# Editing a nanobody against a bacterial response regulatory domain-containing protein

Target sequence: MNHKAVPLKRIMCVEDDEDIRQILEIALQHIGQFEILLCENGERALQQVNNFQPDLIMLDVMMPVMDGPSTLTALREIPGGKEIPVIFMTAKVQPSEIKHYLSLGALDVIAKPFDPMTLPQQIETIWGKALRQD

Starting nanobody (numbered sequentially, not by an antibody scheme): EVQLVESGGGVVQPGGSLRLSCAASGFTFRVLGTYWYRQAAGIERELIASISILGFIKYVDSVKGRFTISRDNSENTMYLQMNSLRAEDTGLYYCATLSWNPEEYRKVWGQGTLVTVSS

Folding the sequences together gives this model.
Amino acid sequence: MNHKAVPLKRIMCVEDDEDIRQILEIALQHIGQFEILLCENGERALQQVNNFQPDLIMLDVMMPVMDGPSTLTALREIPGGKEIPVIFMTAKVQPSEIKHYLSLGALDVIAKPFDPMTLPQQIETIWGKALRQD
Amino acid sequence: EVQLVESGGGVVQPGGSLRLSCAASGFTFRVLGTYWYRQAAGIERELIASISILGFIKYVDSVKGRFTISRDNSENTMYLQMNSLRAEDTGLYYCATLSWNPEEYRKVWGQGTLVTVSS
């Protein structure tokens, strides 16, 4: 369920690569001024989602042990994670793969490497589109 | 391609001070952040201080108040002023830069400079 009356403030990012987590910190916290929580894997995200209560989860597709789609499935089994919108991050941007991720219920897919200077605007655009669809 | 060279390490007694330098040379992508890491024996390398492209500075709690990161853009050099050094600060200190372009993210590491704090 979209939270269309709620402005986007809290973003959880699930990403196993330290360098990309540092880029996300700069892009979303320093530039975008969001409140963020960086999780290094899906298990950490599951442990923290109820405490952090994100408005949006950005979820890397390719992670060891528990990948993005598996993490999404697990999140949807938790009351606190059941309704939170998800955006996937992936290096694989073939149309069939993007269609697959959207079919899992993601709001959108963001290609890596994303531009850290414009990522906040990209996310706000996706967020705004999700609000209008309701 | 950017190269990073750390300097300023050495042996110092507890309570002493050292100033580390990280000089950058060569071609680089847009630098998003510059980082100091340290690695004690048998431990994974840990991030201890950072400064981002917008000037946001962050320290790990164990060094906050004792270490100061700074940057001299005219000389393309980053510094770590380390005061009130403790035995636990002993280790190999690395600087690193994180940059991007539309094709990749790139992390570049220096070779490290050794800091030994002993009485």
């Amino acid at each position: 369920m979209n939270h269309k009356a709620v402005p986007l403030k809290r973003i959880m990012c699930v990403e196993d690569d330290e360098d990309i987590r540092q880029i996300l910190e700069i892009a979303l916290q320093h530039i975008g001024q969001f409140e963020i929580l960086l999780c290094e894997n899906g298990e950490r995200a599951l442990q923290q989602v109820n405490n952090f209560q994100p408005d949006l989860i950005m979820l890397d597709v390719m992670m060891p042990v528990m990948d993005g789609p598996s993490t999404l499935t697990a999140l949807r089994e938790i009351p606190g994670g059941k309704e939170i919108p998800v955006i996937f991050m992936t290096a694989k941007v073939q149309p069939s793969e993007i269609k697959h991720y959207l079919s899992l219920g993601a709001l959108d897919v963001i290609a890596k490497p994303f531009d850290p200077m414009t990522l906040p605007q990209q996310i706000e655009t996706i967020w705004g589109k999700a609000l209008r669809q309701d | 391609e950017v190269q990073l060279v750390e300097s300023g390490g050495g042996v110092v007694q507890p309570g002493g001070s050292l100033r580390l330098s990280c000089a950058a040379s060569g071609f680089t992508f847009r630098v998003l952040g510059t980082y100091w890491y340290r690695q004690a024996a048998g431990i994974e390398r840990e991030l201890i201080a950072s400064i981002s492209i917008l000037g946001f500075i962050k320290y790990v709690d164990s060094v906050k108040g004792r270490f100061t990161i700074s940057r001299d853009n005219s000389e393309n050099t980053m510094y770590l002023q380390m005061n009130s050094l403790r035995a636990e600060d002993t280790g190999l200190y690395y600087c690193a830069t994180l940059s991007w372009n539309p094709e990749e993210y790139r992390k570049v590491w220096g070779q490290g400079t050794l800091v030994t704090v002993s009485s």

Every structure and every effect on binding described here came from computation, not from experiment.

## Step 1: S52A + K107N

In the starting binder, S52 in CDR2 lay against target I26 and hydrogen-bonded to H30. K107 in CDR3 formed a salt bridge with target D19 and a hydrogen bond with Q22. The computed verdict on S52A + K107N was a large loss, so the starting design remained the running best.

The variant could not be placed reliably on the target. Losing the charge pair or the serine hydroxyl could have been responsible, but the effects could not be separated.

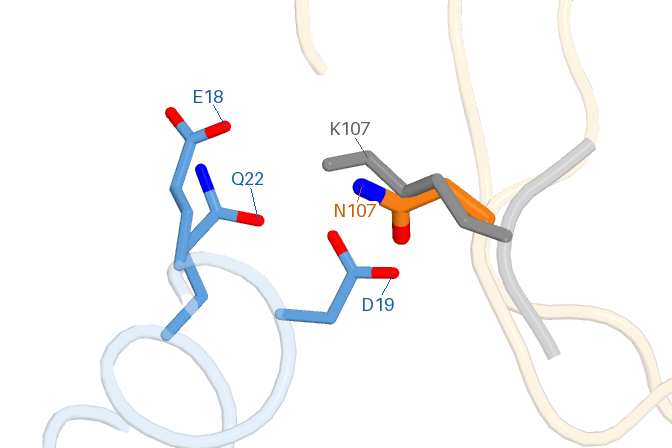
K107N laid onto the earlier design's pose, with the old side chain in gray, the new one in orange, and target E18, D19 and Q22 in blue. Throughout, dashed lines are the polar contacts of just the one model drawn; only those that persist from model to model count as bonds in the text.

## Step 2: G33I + N101S

Binder G33 in CDR1 only grazed target I26, and N101 in CDR3 only grazed target P113. Per the model, G33I + N101S probably boosted affinity, and the pair entered the running best.

I33 rested against Q22 and I26 on a target helix, while S101 remained marginal. Elsewhere, binder R30 gained a salt bridge to target D115, and W100 a hydrogen bond to the target's P113 backbone. Binder Y35 traded packing against target Q22 for a hydrogen bond to D19, and Y37 lost its bonds to target E18 and Q22. Isoleucine plausibly filled space that glycine had left empty, although this step did not isolate it.

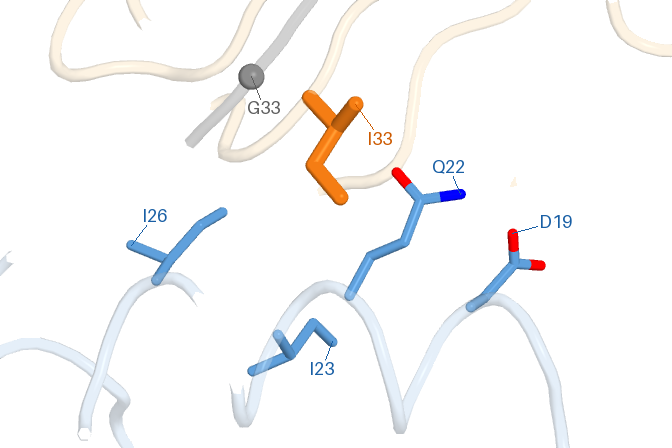
G33I with target D19, Q22, I23 and I26.

## Step 3: L32W + Y35D

Binder L32 in CDR1 sat against target I23 and P116, and framework residue Y35 hydrogen-bonded to target D19. With L32W + Y35D in place, predicted binding was far worse than for the running best, and both edits were dropped.

W32 touched target P116 and M117 but left I23, and binder R30 lost its salt bridge. D35 hydrogen-bonded to target Q22 but brought a negative charge close to the acidic D19. Repulsion and the bulk of tryptophan may both have contributed.

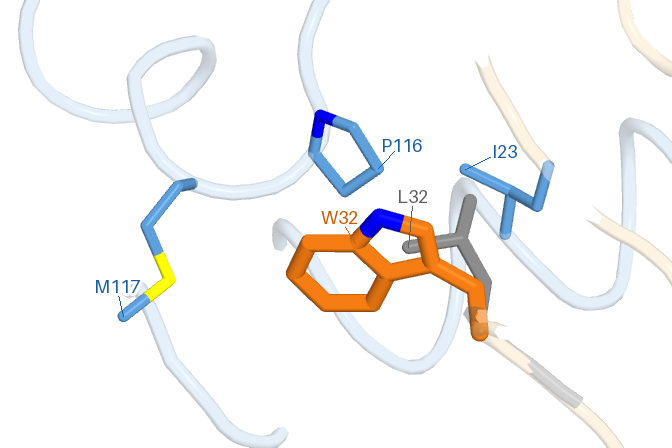
L32W with target I23, P116 and M117.

## Step 4: I33P + K107E

Binder I33 contacted target Q22 and I26, while K107 paired with target D19. I33P + K107E was predicted to leave the binder holding the target far less tightly, and the running best stood.

No trustworthy bound arrangement emerged, so any explanation rests on general chemistry. Glutamate would put a like charge beside target D19, and proline, which restricts the backbone and lacks an amide hydrogen, could distort CDR1.

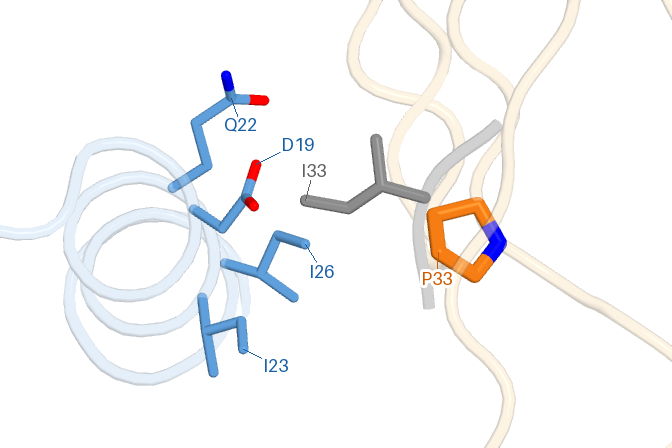
I33P laid onto the earlier design's pose, with target D19, Q22, I23 and I26.

## Step 5: K58R + P102F

Binder K58 in CDR2 made a salt bridge with target E25, and P102 in CDR3 brushed target P113. Versus the running best, the K58R + P102F variant was the weaker binder in the prediction and was set aside.

R58 preserved the salt bridge, while F102 found no lasting contact. Nearby, binder W100 lost its hydrogen bonds to the backbone of target P113 and F114, along with its packing against P116. The rigid proline may have helped position W100, though a cost from arginine could not be excluded.

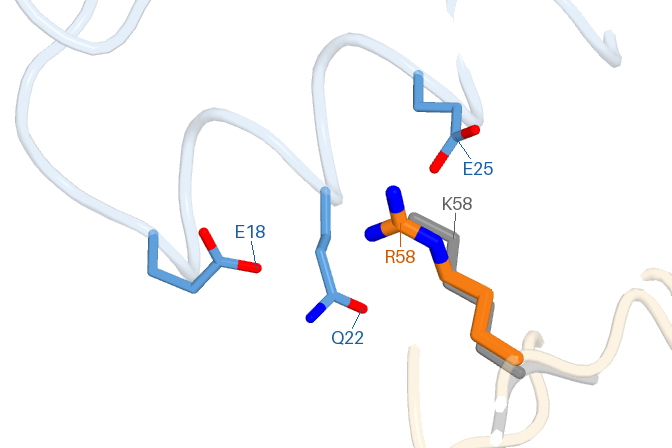
K58R with target E18, Q22 and E25.

## Step 6: P102L + Y105L

Binder P102 lay at the edge of target P113. Y105, also in CDR3, nestled against target I20, I23 and P113 and hydrogen-bonded to the F114 backbone. Compared with the running best, P102L + Y105L produced much looser predicted binding and was not kept.

The modelled placement was too uncertain to reveal new contacts. Leucine lacks both the reach and the hydroxyl of tyrosine, which offers a likely explanation, and removing proline may also have loosened the loop.

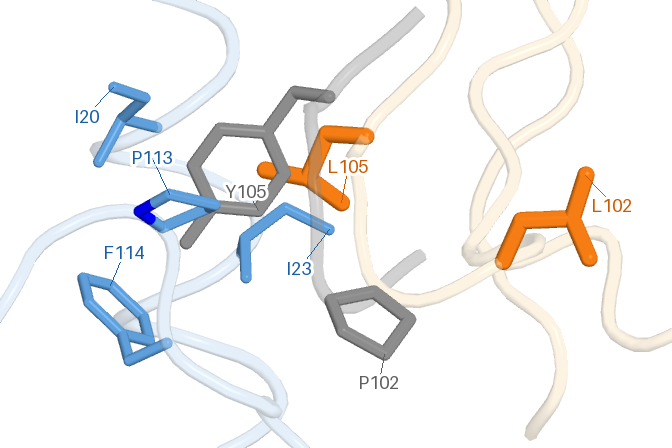
P102L + Y105L with target I20, I23, P113 and F114.

## Step 7: S52D

In the running best, binder S52 leaned on target I26. The computed verdict on S52D was a gain, and the edit was carried forward.

D52 still touched target I26, and neighboring binder L54 now did too. Aspartate may have settled CDR2 against the helix or complemented nearby target H30, but the contacts did not establish why it helped.

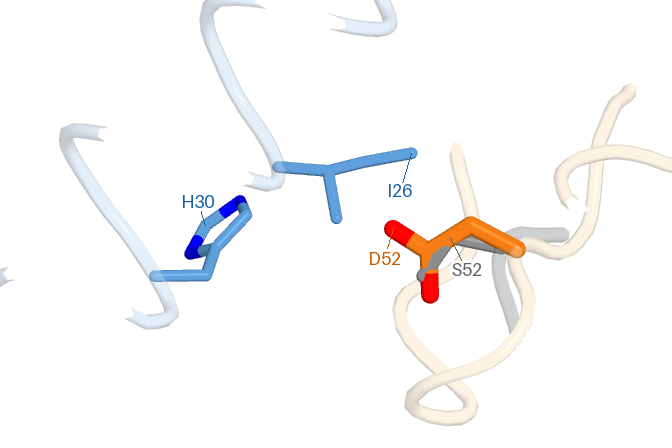
S52D with target I26 and H30.

## Step 8: R30I

Binder R30 in CDR1 formed a salt bridge with D115 in a target loop. Per the model, R30I probably lowered affinity, so arginine stayed.

I30 made no persistent contact with the target. Among other shifts, binder Y35 replaced S50 as a hydrogen-bond partner of target Q22. The simplest reading is that a shorter, uncharged side chain could not substitute for the charge pair.

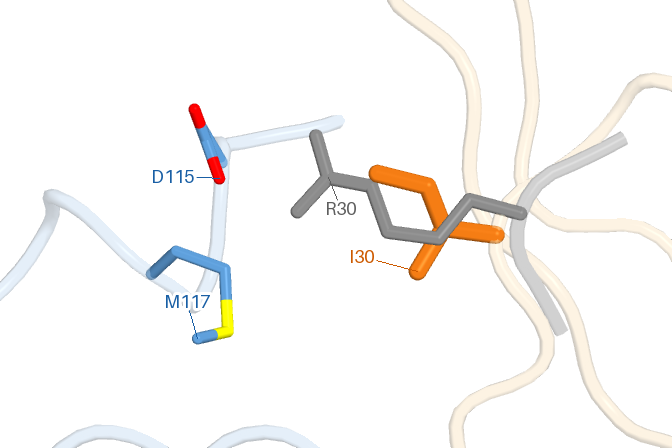
R30I with target D115 and M117.

## Step 9: L32F

Binder L32 spanned target I23 in the helix and P116 in the loop. With L32F in place, the target was predicted to be engaged less well than by the running best, and leucine was retained.

F32 kept those partners and added target M117, while binder I33 reached target I23 and L54 reached target H30. These extra contacts did not explain the loss. An aromatic ring may fit this site awkwardly, which would also be consistent with step 3.

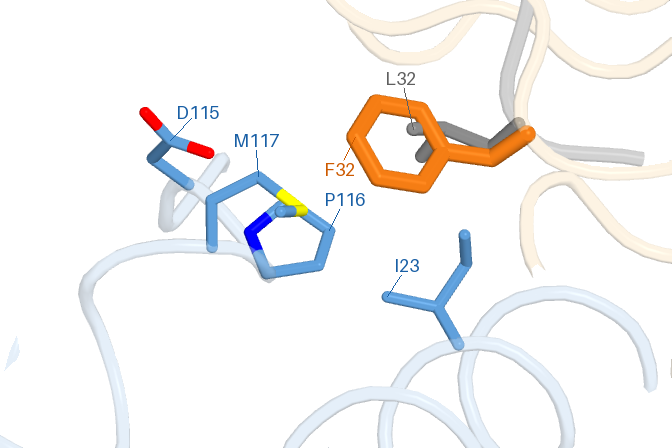
L32F with target I23, D115, P116 and M117.

## Step 10: L98W

Binder L98 in CDR3 rested on target D19 and I23. By the prediction, L98W left the binder attached far less tightly, and the edit was discarded.

W98 held the same partners and added a hydrogen bond to target Q22. However, binder I33 and S50 lost their contacts with Q22, and Y35 lost its bond to target D19, while binder R30 and I53 picked up target M117. The large indole probably crowded its neighbors away from the helix, at a cost the new bond could not repay.

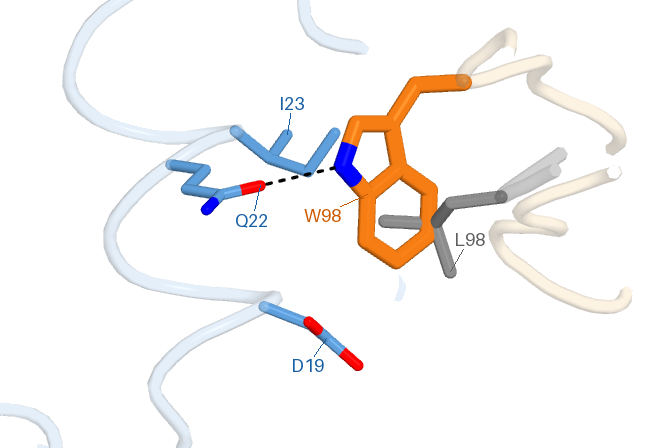
L98W with target D19, Q22 and I23.

## Step 11: P102L + Y105L

This pair was now applied to a binder carrying D52. Binder P102 still skimmed target P113, and Y105 still contacted target I20, I23, P113 and the F114 backbone. Versus the running best, the variant was computed to be a much weaker binder and was not adopted.

This time contacts could be read. L102 had no stable partner, and L105 touched only target P113. Binder W100 also lost its hydrogen bonds to the target backbone, suggesting that the disturbance spread along CDR3.

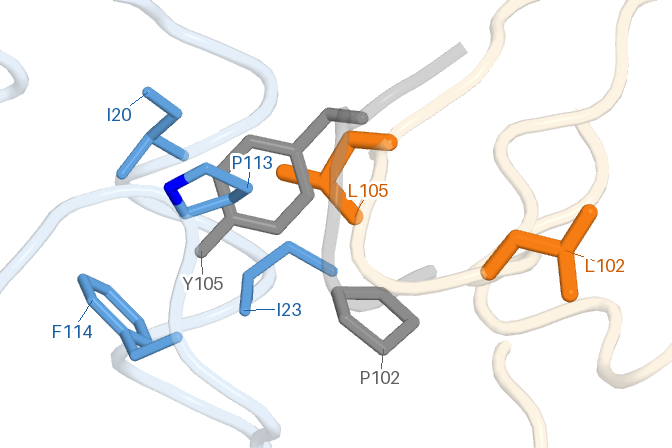
P102L + Y105L with target I20, I23, P113 and F114.

## Step 12: Y105A

Here binder Y105 was edited alone, at the spot where it linked target I20 and I23 with P113 and F114. Compared with the running best, Y105A produced far looser modelled binding, so tyrosine remained.

A105 made no sustained contact. Binder W100 gained target I23 but lost its packing against D115 and its bond to the P113 backbone. Removing tyrosine was therefore costly even with P102 intact, probably because its ring covers a nonpolar patch while its hydroxyl can bond to the adjoining backbone.

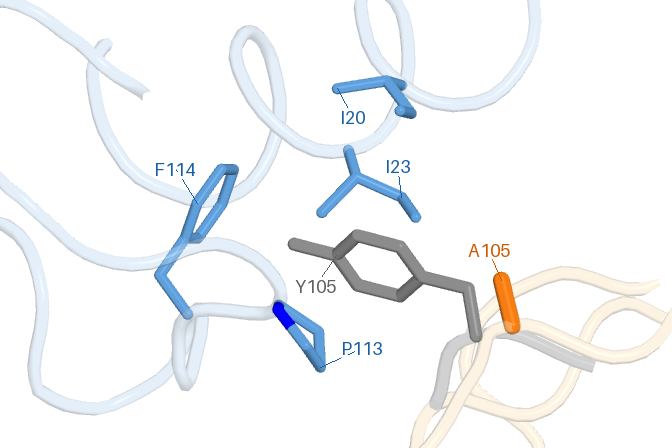
Y105A with target I20, I23, P113 and F114.

## Step 13: I33A

Binder I33 lay across target Q22 and I26. For I33A, the predicted verdict was a loss, leaving the running best unchanged.

A33 scarcely reached target I26, much like the original glycine. Binder D52 gained a hydrogen bond to target H30, but binder Y35 and S50 lost theirs to the helix. Because S101 was still present, this comparison isolated the value of isoleucine and supported the space-filling interpretation of step 2.

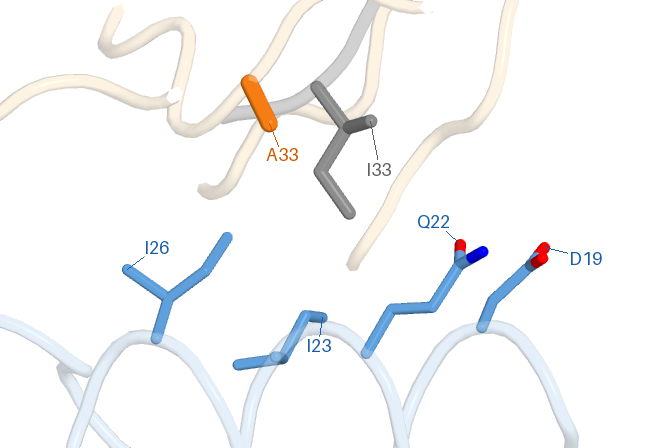
I33A with target D19, Q22, I23 and I26.

## Step 14: F29H + L54V

Binder F29 in CDR1 had no regular partner on the target, while L54 in CDR2 touched target I26 and I31. Per the model, F29H + L54V probably raised affinity, and the variant became the running best.

H29 likewise stayed off the target, and V54 kept only target I31. Binder R30 and I53 gained packing against target M117, and D52 hydrogen-bonded to target H30, while binder Y35 and S50 lost their bonds to the helix. A subtle reseating of CDR1 and CDR2 may have helped, but neither edit could be credited alone.

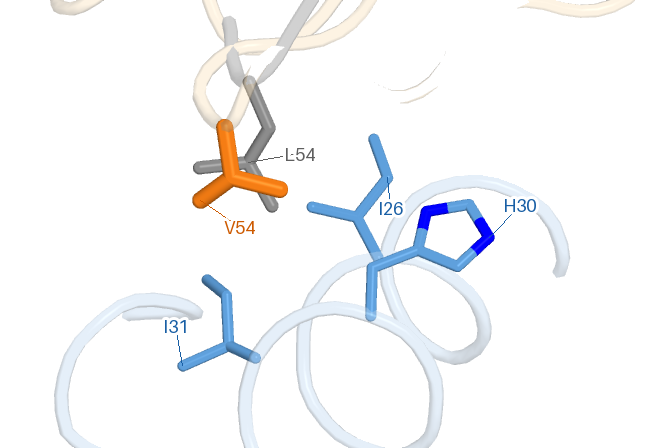
L54V with target I26, H30 and I31.

## Step 15: F56Q

Binder F56 in CDR2 lay against target H30. With F56Q in place, predicted engagement was worse than for the running best, and phenylalanine was kept.

Q56 still touched target H30, so the pattern of contacts offered no explanation. A flexible, polar amide may simply cover the histidine ring less effectively than a nonpolar side chain does.

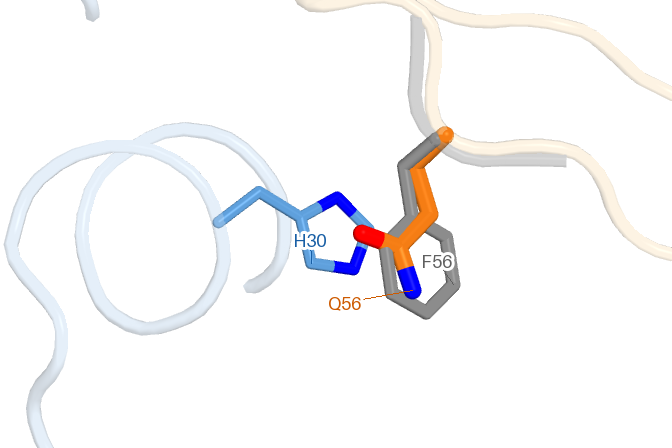
F56Q with target H30.

## Step 16: F56V + R106L

Binder F56 contacted target H30, whereas R106 in CDR3 had no consistent target contact. F56V + R106L was predicted to leave binding about as tight as before, and the running best was not replaced.

V56 maintained the contact with target H30, and L106 remained unengaged. Together with step 15, this suggested that nonpolar character mattered more than aromaticity at position 56, although the two edits could have offset each other.

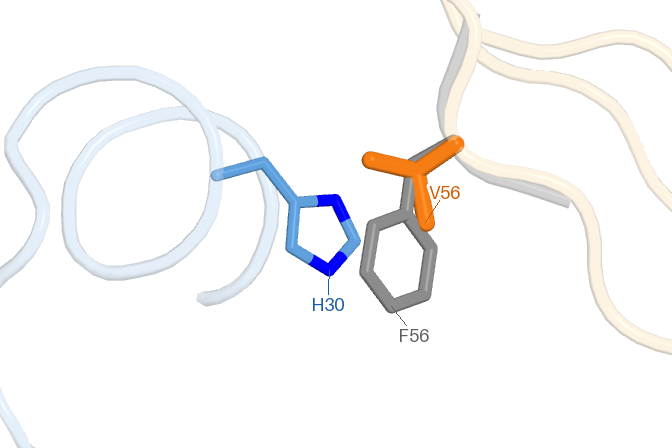
F56V with target H30.

## The resulting design

The overall best was the design from step 14, carrying F29H + G33I + S52D + L54V + N101S. It was predicted to bind far better than the start, and its interface was modelled with confidence.

Final sequence: EVQLVESGGGVVQPGGSLRLSCAASGFTHRVLITYWYRQAAGIERELIASIDIVGFIKYVDSVKGRFTISRDNSENTMYLQMNSLRAEDTGLYYCATLSWSPEEYRKVWGQGTLVTVSS

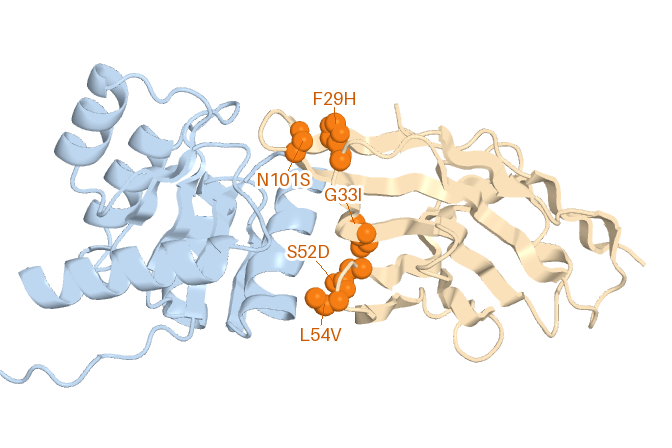
The whole final complex, with the target in pale blue, the binder in pale orange, and side chains that differ from the start as orange spheres.

## What this target wants from a binder

The predictions favored a binder that spans the target's helical face from D19 to I31 and its loop from P113 to M117. In CDR3, that meant tyrosine at 105, combining nonpolar packing with a hydrogen bond to the target backbone. It also meant W100 lying along the target loop, possibly held there with help from binder P102.

Around target I23 and I26, the predictions favored medium-sized aliphatic side chains: leucine at binder positions 32 and 98, and isoleucine at 33. Near target H30 and I31, they favored aspartate at binder position 52 and a nonpolar residue at 56, with valine at 54 supported only alongside H29.

Positive binder residues met the target's acids, with R30 facing D115, K58 facing E25 and K107 facing D19. Of these, only R30 was tested alone.

The predictions argued against aromatic bulk at binder positions 32 and 98, small side chains at 33 and 105, glutamine at 56, and loss of the charge at 30. Less certainly, since the evidence came from paired edits, they also disfavored proline at 33 and acidic residues facing target D19.